Biochemist: The target is a regulatory helix-turn-helix protein of the LysR family from Qipengyuania nanhaisediminis, possibly a single domain of it.

Target sequence: MSKKRMETLRLIQLSAFVAAAEKGSVTEAARELGVHRSNVSRYIMDLEDWLSRPLTTDDVPLELTVYGRQFLPIAQQVIELLNDARASLPAAGQ

Starting minibinder sequence: SEEETLALLERIERLLDKLERLAKGIKLKSEAKEKAERKIRVGRRNVRLAKEELERGEDLDELENNIEEAKNLVVEARDLIVEAIREEREQ

This is the structural model for those sequences.
Amino acid sequence: MSKKRMETLRLIQLSAFVAAAEKGSVTEAARELGVHRSNVSRYIMDLEDWLSRPLTTDDVPLELTVYGRQFLPIAQQVIELLNDARASLPAAGQ
Amino acid sequence: SEEETLALLERIERLLDKLERLAKGIKLKSEAKEKAERKIRVGRRNVRLAKEELERGEDLDELENNIEEAKNLVVEARDLIVEAIREEREQ
Repeated sequence: MSKKRMETLRLIQLSAFVAAAEKGSVTEAARELGVHRSNVSRYIMDLEDWLSRPLTTDDVPLELTVYGRQFLPIAQQVIELLNDARASLPAAGQ
Repeated sequence: SEEETLALLERIERLLDKLERLAKGIKLKSEAKEKAERKIRVGRRNVRLAKEELERGEDLDELENNIEEAKNLVVEARDLIVEAIREEREQ
């Protein structure tokens, strides 16, 4: 596995994959995230490269691979953990 | 223009066709070959979406992003195919 792939994991890649999987649509994920469809596709491919596993097919409607179905709950837990941590922080200036 | 943009998309599509034929000729099933095939598939989707966007004439930013991404995927797939061919010859 390339050391370069470990260094390029970004949270937006996880968010793009989760949004696309939950919506069943790259287009709807793009709308939710406020980015272009091609950005979502790129984020997902970069995540797949990092994992060295395909997570989605390129067909319409969106379908997950066996690896995508296995990784989705993990990606959701990471996002949830970060959201929980953010919600637990005190408001600035308090 | 619309005519120039359609010609560009068809050229990208022909490049993806060539890359797909090259990839199919590689007998060794390497990670590089599999990644190249995925990028070719996604590149074709970007071309299809761009053609649809061009036809509708609605979102030039999305059209431009689909074209640019398709061009990037052609380059990346080509590089991966070169890698896969090298790996097969070294087996």

Structural biologist: The complexes are computed models, and the binding outcomes are predicted from them rather than measured.

Biochemist: What happens when the binder takes V42Y and R45L in helix 2, with N65L and E69W in helix 3?

Structural biologist: Predicted binding is far weaker, so the starting design remains our reference. Originally, binder V42 rests against target M45, N65 hydrogen-bonds to target H36, and E69 forms a salt bridge with target R42, while R45 only grazes a target loop. The variant cannot be placed reliably. Added bulk and lost polar partners may contribute, but no single replacement can be blamed.

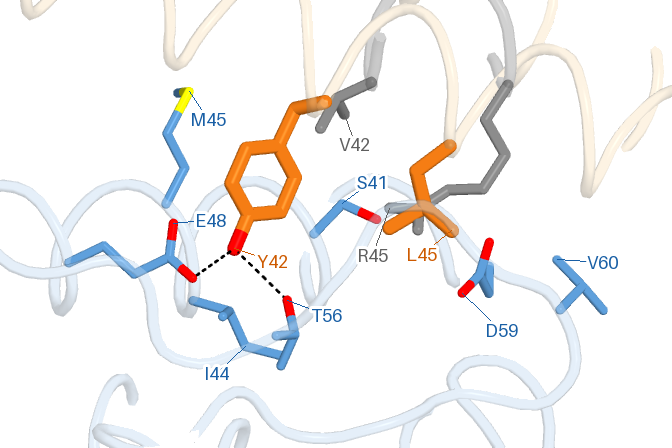
Binder replacements V42Y and R45L near target S41, M45 and T56, with old side chains gray, new ones orange and target residues blue. Each close-up shows one of several predicted models, with close polar atoms joined by dashes; the text follows the consensus of the predictions, so the two can differ.

Biochemist: What about L49F in helix 2?

Structural biologist: This variant is expected to be a much stronger binder and becomes the reference. Leucine has no consistent partner, whereas phenylalanine lies against target V26 and R37, with a backbone hydrogen bond to R37. Binder E52 also gains a salt bridge to that arginine. The broad ring probably reaches a surface that leucine covers poorly.

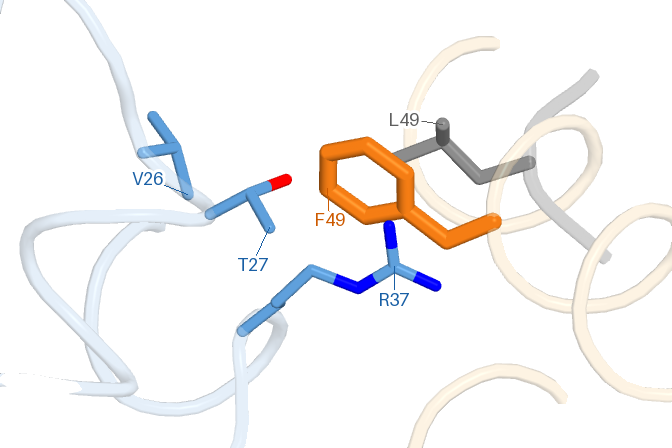
Binder L49F with target V26, T27 and R37.

Biochemist: And E53N, one helical turn along?

Structural biologist: Predicted binding is essentially unchanged, so glutamate stays. Its salt bridge with target R37 becomes a hydrogen bond, and binder E62 loses its hydrogen bond to target H36. A charge at position 53 appears dispensable.

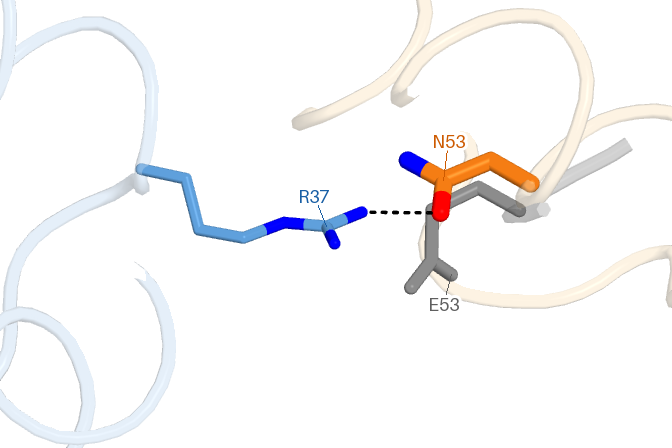
Binder E53N beside target R37.

Biochemist: How does E31Q, early in helix 2, fare?

Structural biologist: Predicted binding stays about level, and the reference stands. In the reference, E31 has no persistent target contact, and glutamine only brushes target S52, so there seems little to gain or lose.

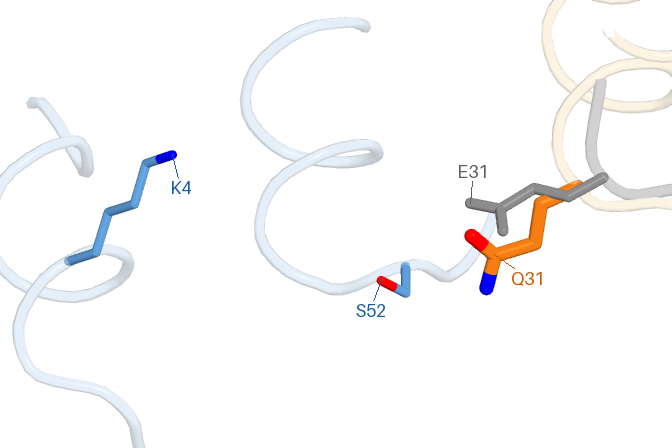
Binder E31Q with target K4 and S52.

Biochemist: What does K35E do in the same helix?

Structural biologist: It is predicted to impair binding severely and is dropped. Lysine makes only marginal contact with target D49, and the glutamate variant yields no dependable complex. Placing a negative charge near that aspartate plausibly causes repulsion.

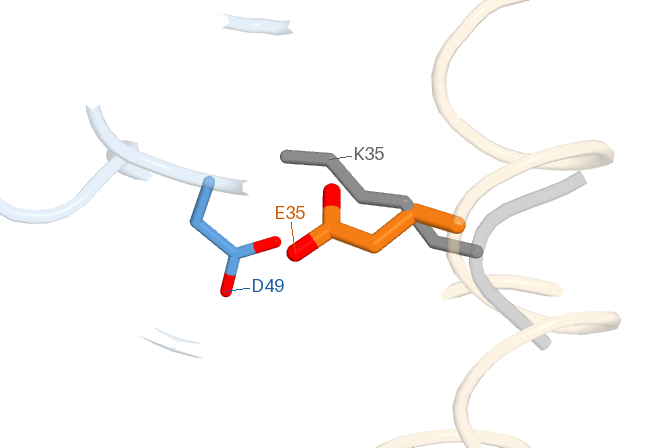
Binder K35E beside target D49.

Biochemist: And K39W, also in helix 2?

Structural biologist: Predicted binding is greatly reduced, so lysine stays. Lysine sits near the similarly charged target R42, while tryptophan leans on target M45. Binder K35 gains a salt bridge to target D49, and binder R38 loses its hydrogen bond to target T56. These contacts do not readily explain so large a decline; perhaps the site prefers a flexible, positive side chain.

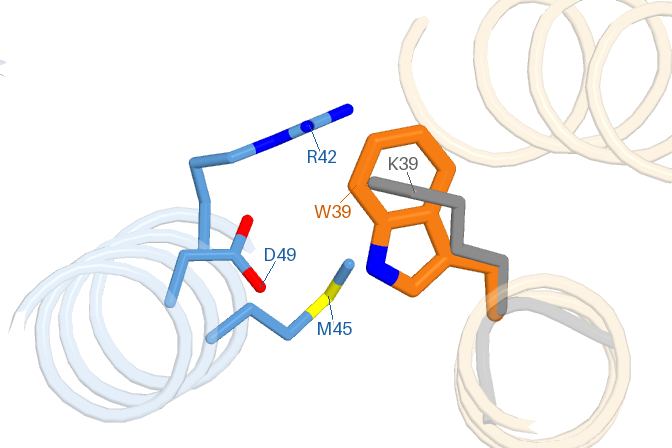
Binder K39W with target R42, M45 and D49.

Biochemist: What about R38K next door?

Structural biologist: That variant is expected to be a weaker binder and is set aside. Arginine lies against target M45, forms salt bridges with E48 and D58, and hydrogen-bonds to T56. Lysine keeps similar partners, bonding to the T56 backbone, while binder E62 loses its packing against target R37. Arginine's broad guanidinium group may span this acidic patch better than lysine's compact amine.

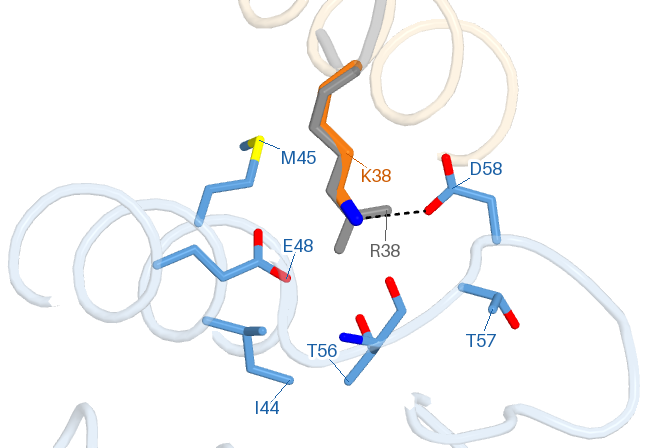
Binder R38K with target M45, E48, T56 and D58.

Biochemist: Suppose R45M and E53R in helix 2 come with D61E and E62G in helix 3?

Structural biologist: Predicted binding is much weaker, and none is kept. In the reference, binder R45 bonds to target S41 and D58, binder E53 and E62 pair with target R37, and D61 skims target H36. The variant has no trustworthy placement. Arginine might repel target R37, and glycine might loosen the helix, but the effects cannot be separated.

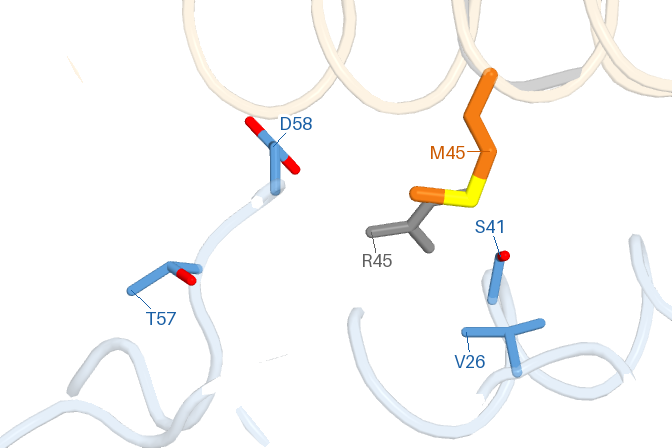
Binder R45M near target S41, T57 and D58, with the variant superimposed on the earlier design's pose.

Biochemist: How about E31D, F49Y, E62L and E69D, across the same helices?

Structural biologist: Together they are predicted to impair binding greatly, so the reference holds. With no reliable complex, the new contacts are unknown. Leucine cannot reproduce binder E62's polar bonds to target H36 and R37, and a shorter acid at 69 may struggle to reach target R42. Neither explanation is isolated here.

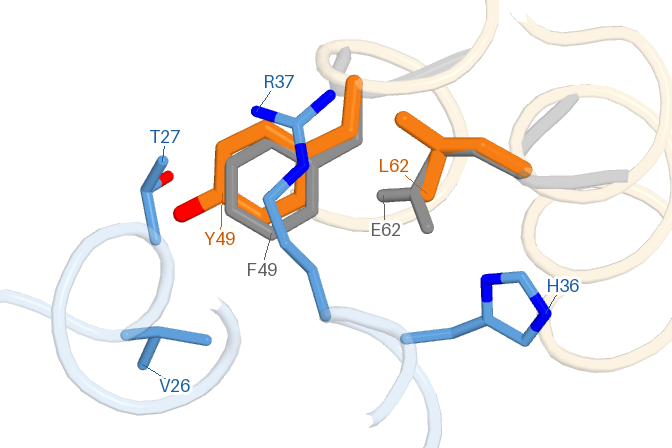
Binder F49Y and E62L near target V26, H36 and R37, with the variant overlaid on the earlier design's pose.

Biochemist: And R41H in helix 2, with D61N, E69F and N72W in helix 3?

Structural biologist: Predicted binding is sharply reduced, and the set is discarded. The replacements remove side chains that form salt bridges, binder R41 with target D58 and binder E69 with target R42; binder D61 and N72 make only glancing contact. No convincing arrangement emerges, so lost charge pairing and aromatic crowding remain guesses.

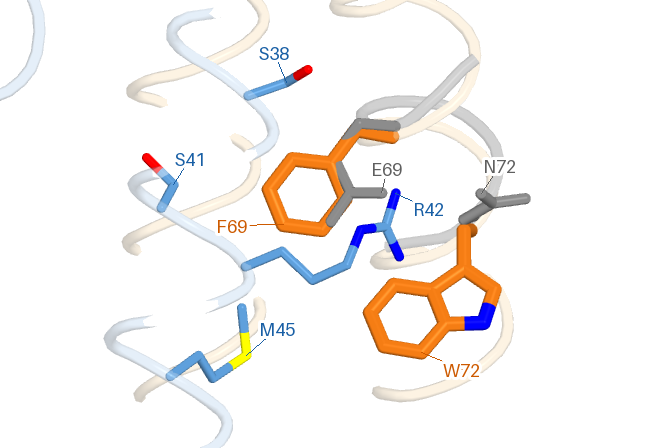
Binder E69F and N72W with target S38, S41, R42 and M45.

Biochemist: What does R38Y do alone?

Structural biologist: It is expected to give a far weaker binder, so arginine stays. The variant cannot be positioned with confidence. Tyrosine cannot supply the salt bridges to target E48 and D58. Given lysine's milder setback, both charge and shape seem to matter.

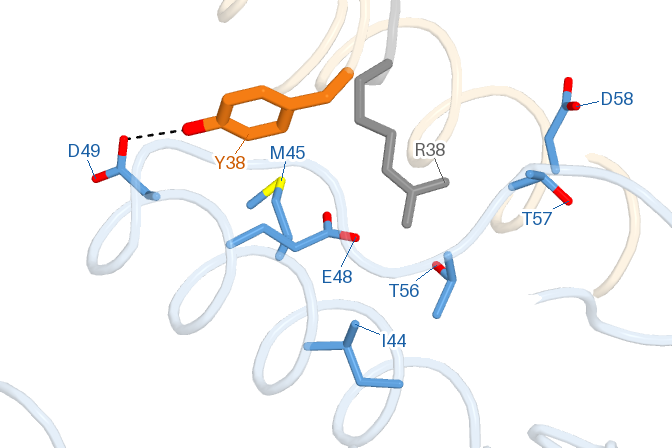
Binder R38Y with target M45, E48, D49 and D58.

Biochemist: And K39R?

Structural biologist: Predicted binding is improved, making this the reference, with L49F retained. Arginine is still near target R42, but now also meets target M45 and forms a salt bridge with D49. Binder K35 and R38 gain contacts with that aspartate too, although R38 loses its hydrogen bond to target T56. Since tryptophan also reaches M45, the benefit probably involves combining reach with positive charge.

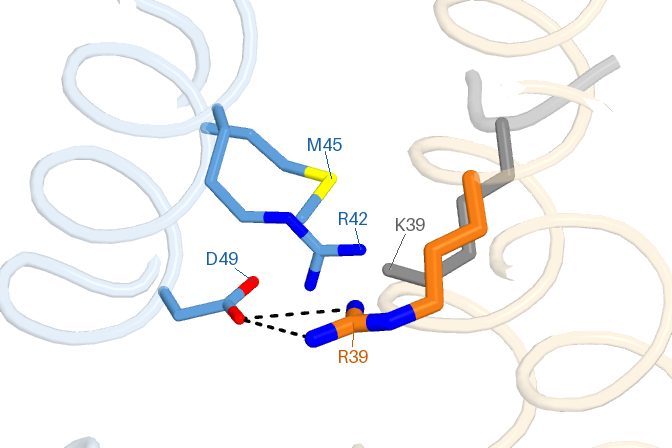
Binder K39R with target R42, M45 and D49.

Biochemist: What about R45L by itself?

Structural biologist: Predicted binding is about the same, and arginine is retained. Leucine gives up the hydrogen bond to target S41 and the salt bridge to D58. Neighbors may compensate: binder V42 and N46 engage target S41, and binder R41 pairs with target E48.

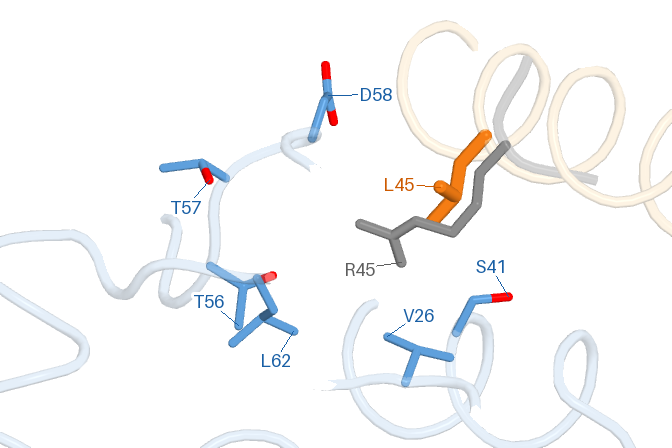
Binder R45L with target S41, T56, T57 and D58.

Biochemist: How does E53T fare?

Structural biologist: It leaves predicted binding effectively unchanged, so the reference stays. Like asparagine, threonine trades the salt bridge with target R37 for a hydrogen bond. Binder V42 gains contact with target S41, while binder E62 loses its bond to the backbone of target R37. Position 53 again looks tolerant.

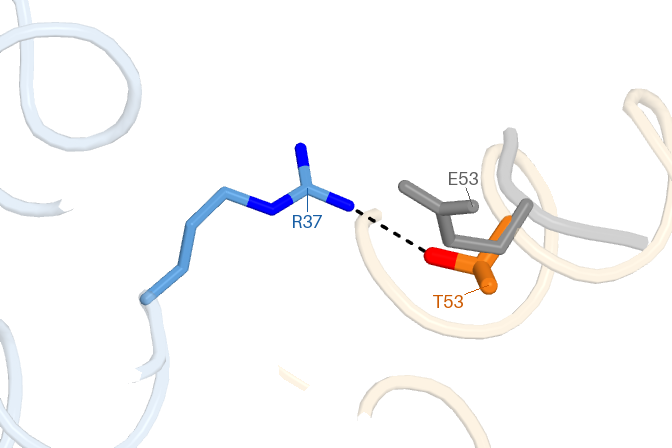
Binder E53T beside target R37.

Biochemist: And F49Y on its own?

Structural biologist: There is no appreciable change in predicted binding, and phenylalanine stays. Tyrosine still covers target V26 and R37, though without the backbone hydrogen bond, and binder D61 gains a hydrogen bond to target H36. The shared aromatic ring seems to be the useful feature.

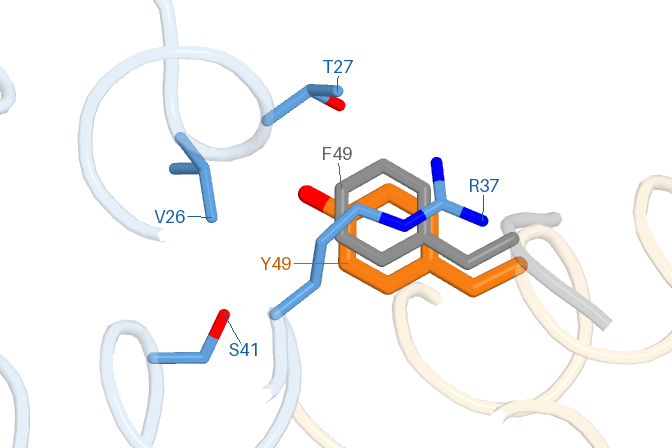
Binder F49Y with target V26, T27, R37 and S41.

Biochemist: What happens when E53T joins N65S, N66A and V82K in helix 3?

Structural biologist: Predicted binding is stronger, and all four enter the reference. Binder S65 keeps asparagine's contact with target H36 and adds a hydrogen bond to target S38. Binder A66 remains peripheral, T53 loses the link to target R37, and position 82 has no regular partner before or after. Binder R45 shifts from target S41 toward the T56 to D58 loop, while F49 loses its contact with target V26 and its backbone bond to R37. Smaller side chains may let the helices settle differently, but no single replacement earns the credit.

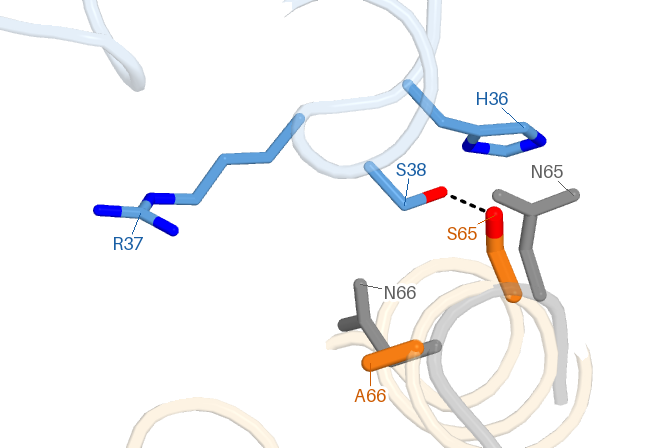
Binder N65S and N66A with target H36, R37 and S38.

Biochemist: Which design comes out best overall?

Structural biologist: The one carrying K39R, L49F, E53T, N65S, N66A and V82K. It is expected to be a much stronger binder than the start, and its interface is modeled with confidence.

Its sequence: SEEETLALLERIERLLDKLERLAKGIKLKSEAKEKAERRIRVGRRNVRFAKETLERGEDLDELESAIEEAKNLVVEARDLIKEAIREEREQ

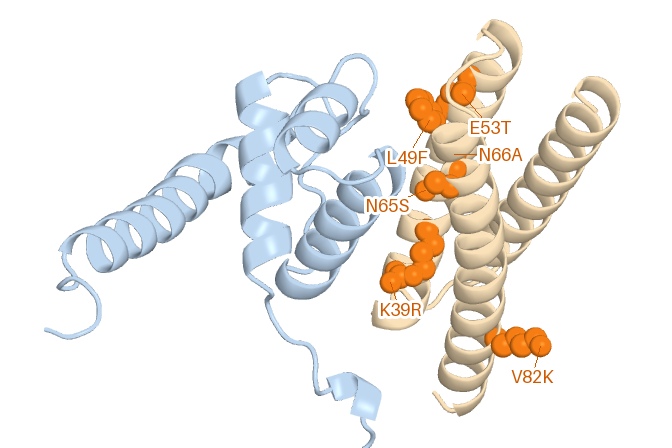
The whole final complex, with the target pale blue, the binder pale orange and side chains that differ from the start as orange spheres.

Biochemist: So what does this target want from a binder?

Structural biologist: The predictions favor a positively charged helix 2 facing the target's acids. Binder K35 meets target E7 and D49, while arginine, preferred over lysine at both 38 and 39, engages the target's E48 and D49 patch. Binder R45 and R48 reach target D58 and D59, although 45 tolerates leucine. Nonpolar binder V42 and L73 cover target M45, and position 49 favors an aromatic ring against target R37.

On helix 3, the favored design keeps polar partners: E62 and S65 for the target's H36 to S38 stretch, and acidic E69 and E76 for target R42. That advice is less certain, resting on modeled contacts and combined replacements. The predictions argue against an acid at binder position 35, tyrosine at 38 and tryptophan at 39, and against combinations that disturb several charge pairs at once.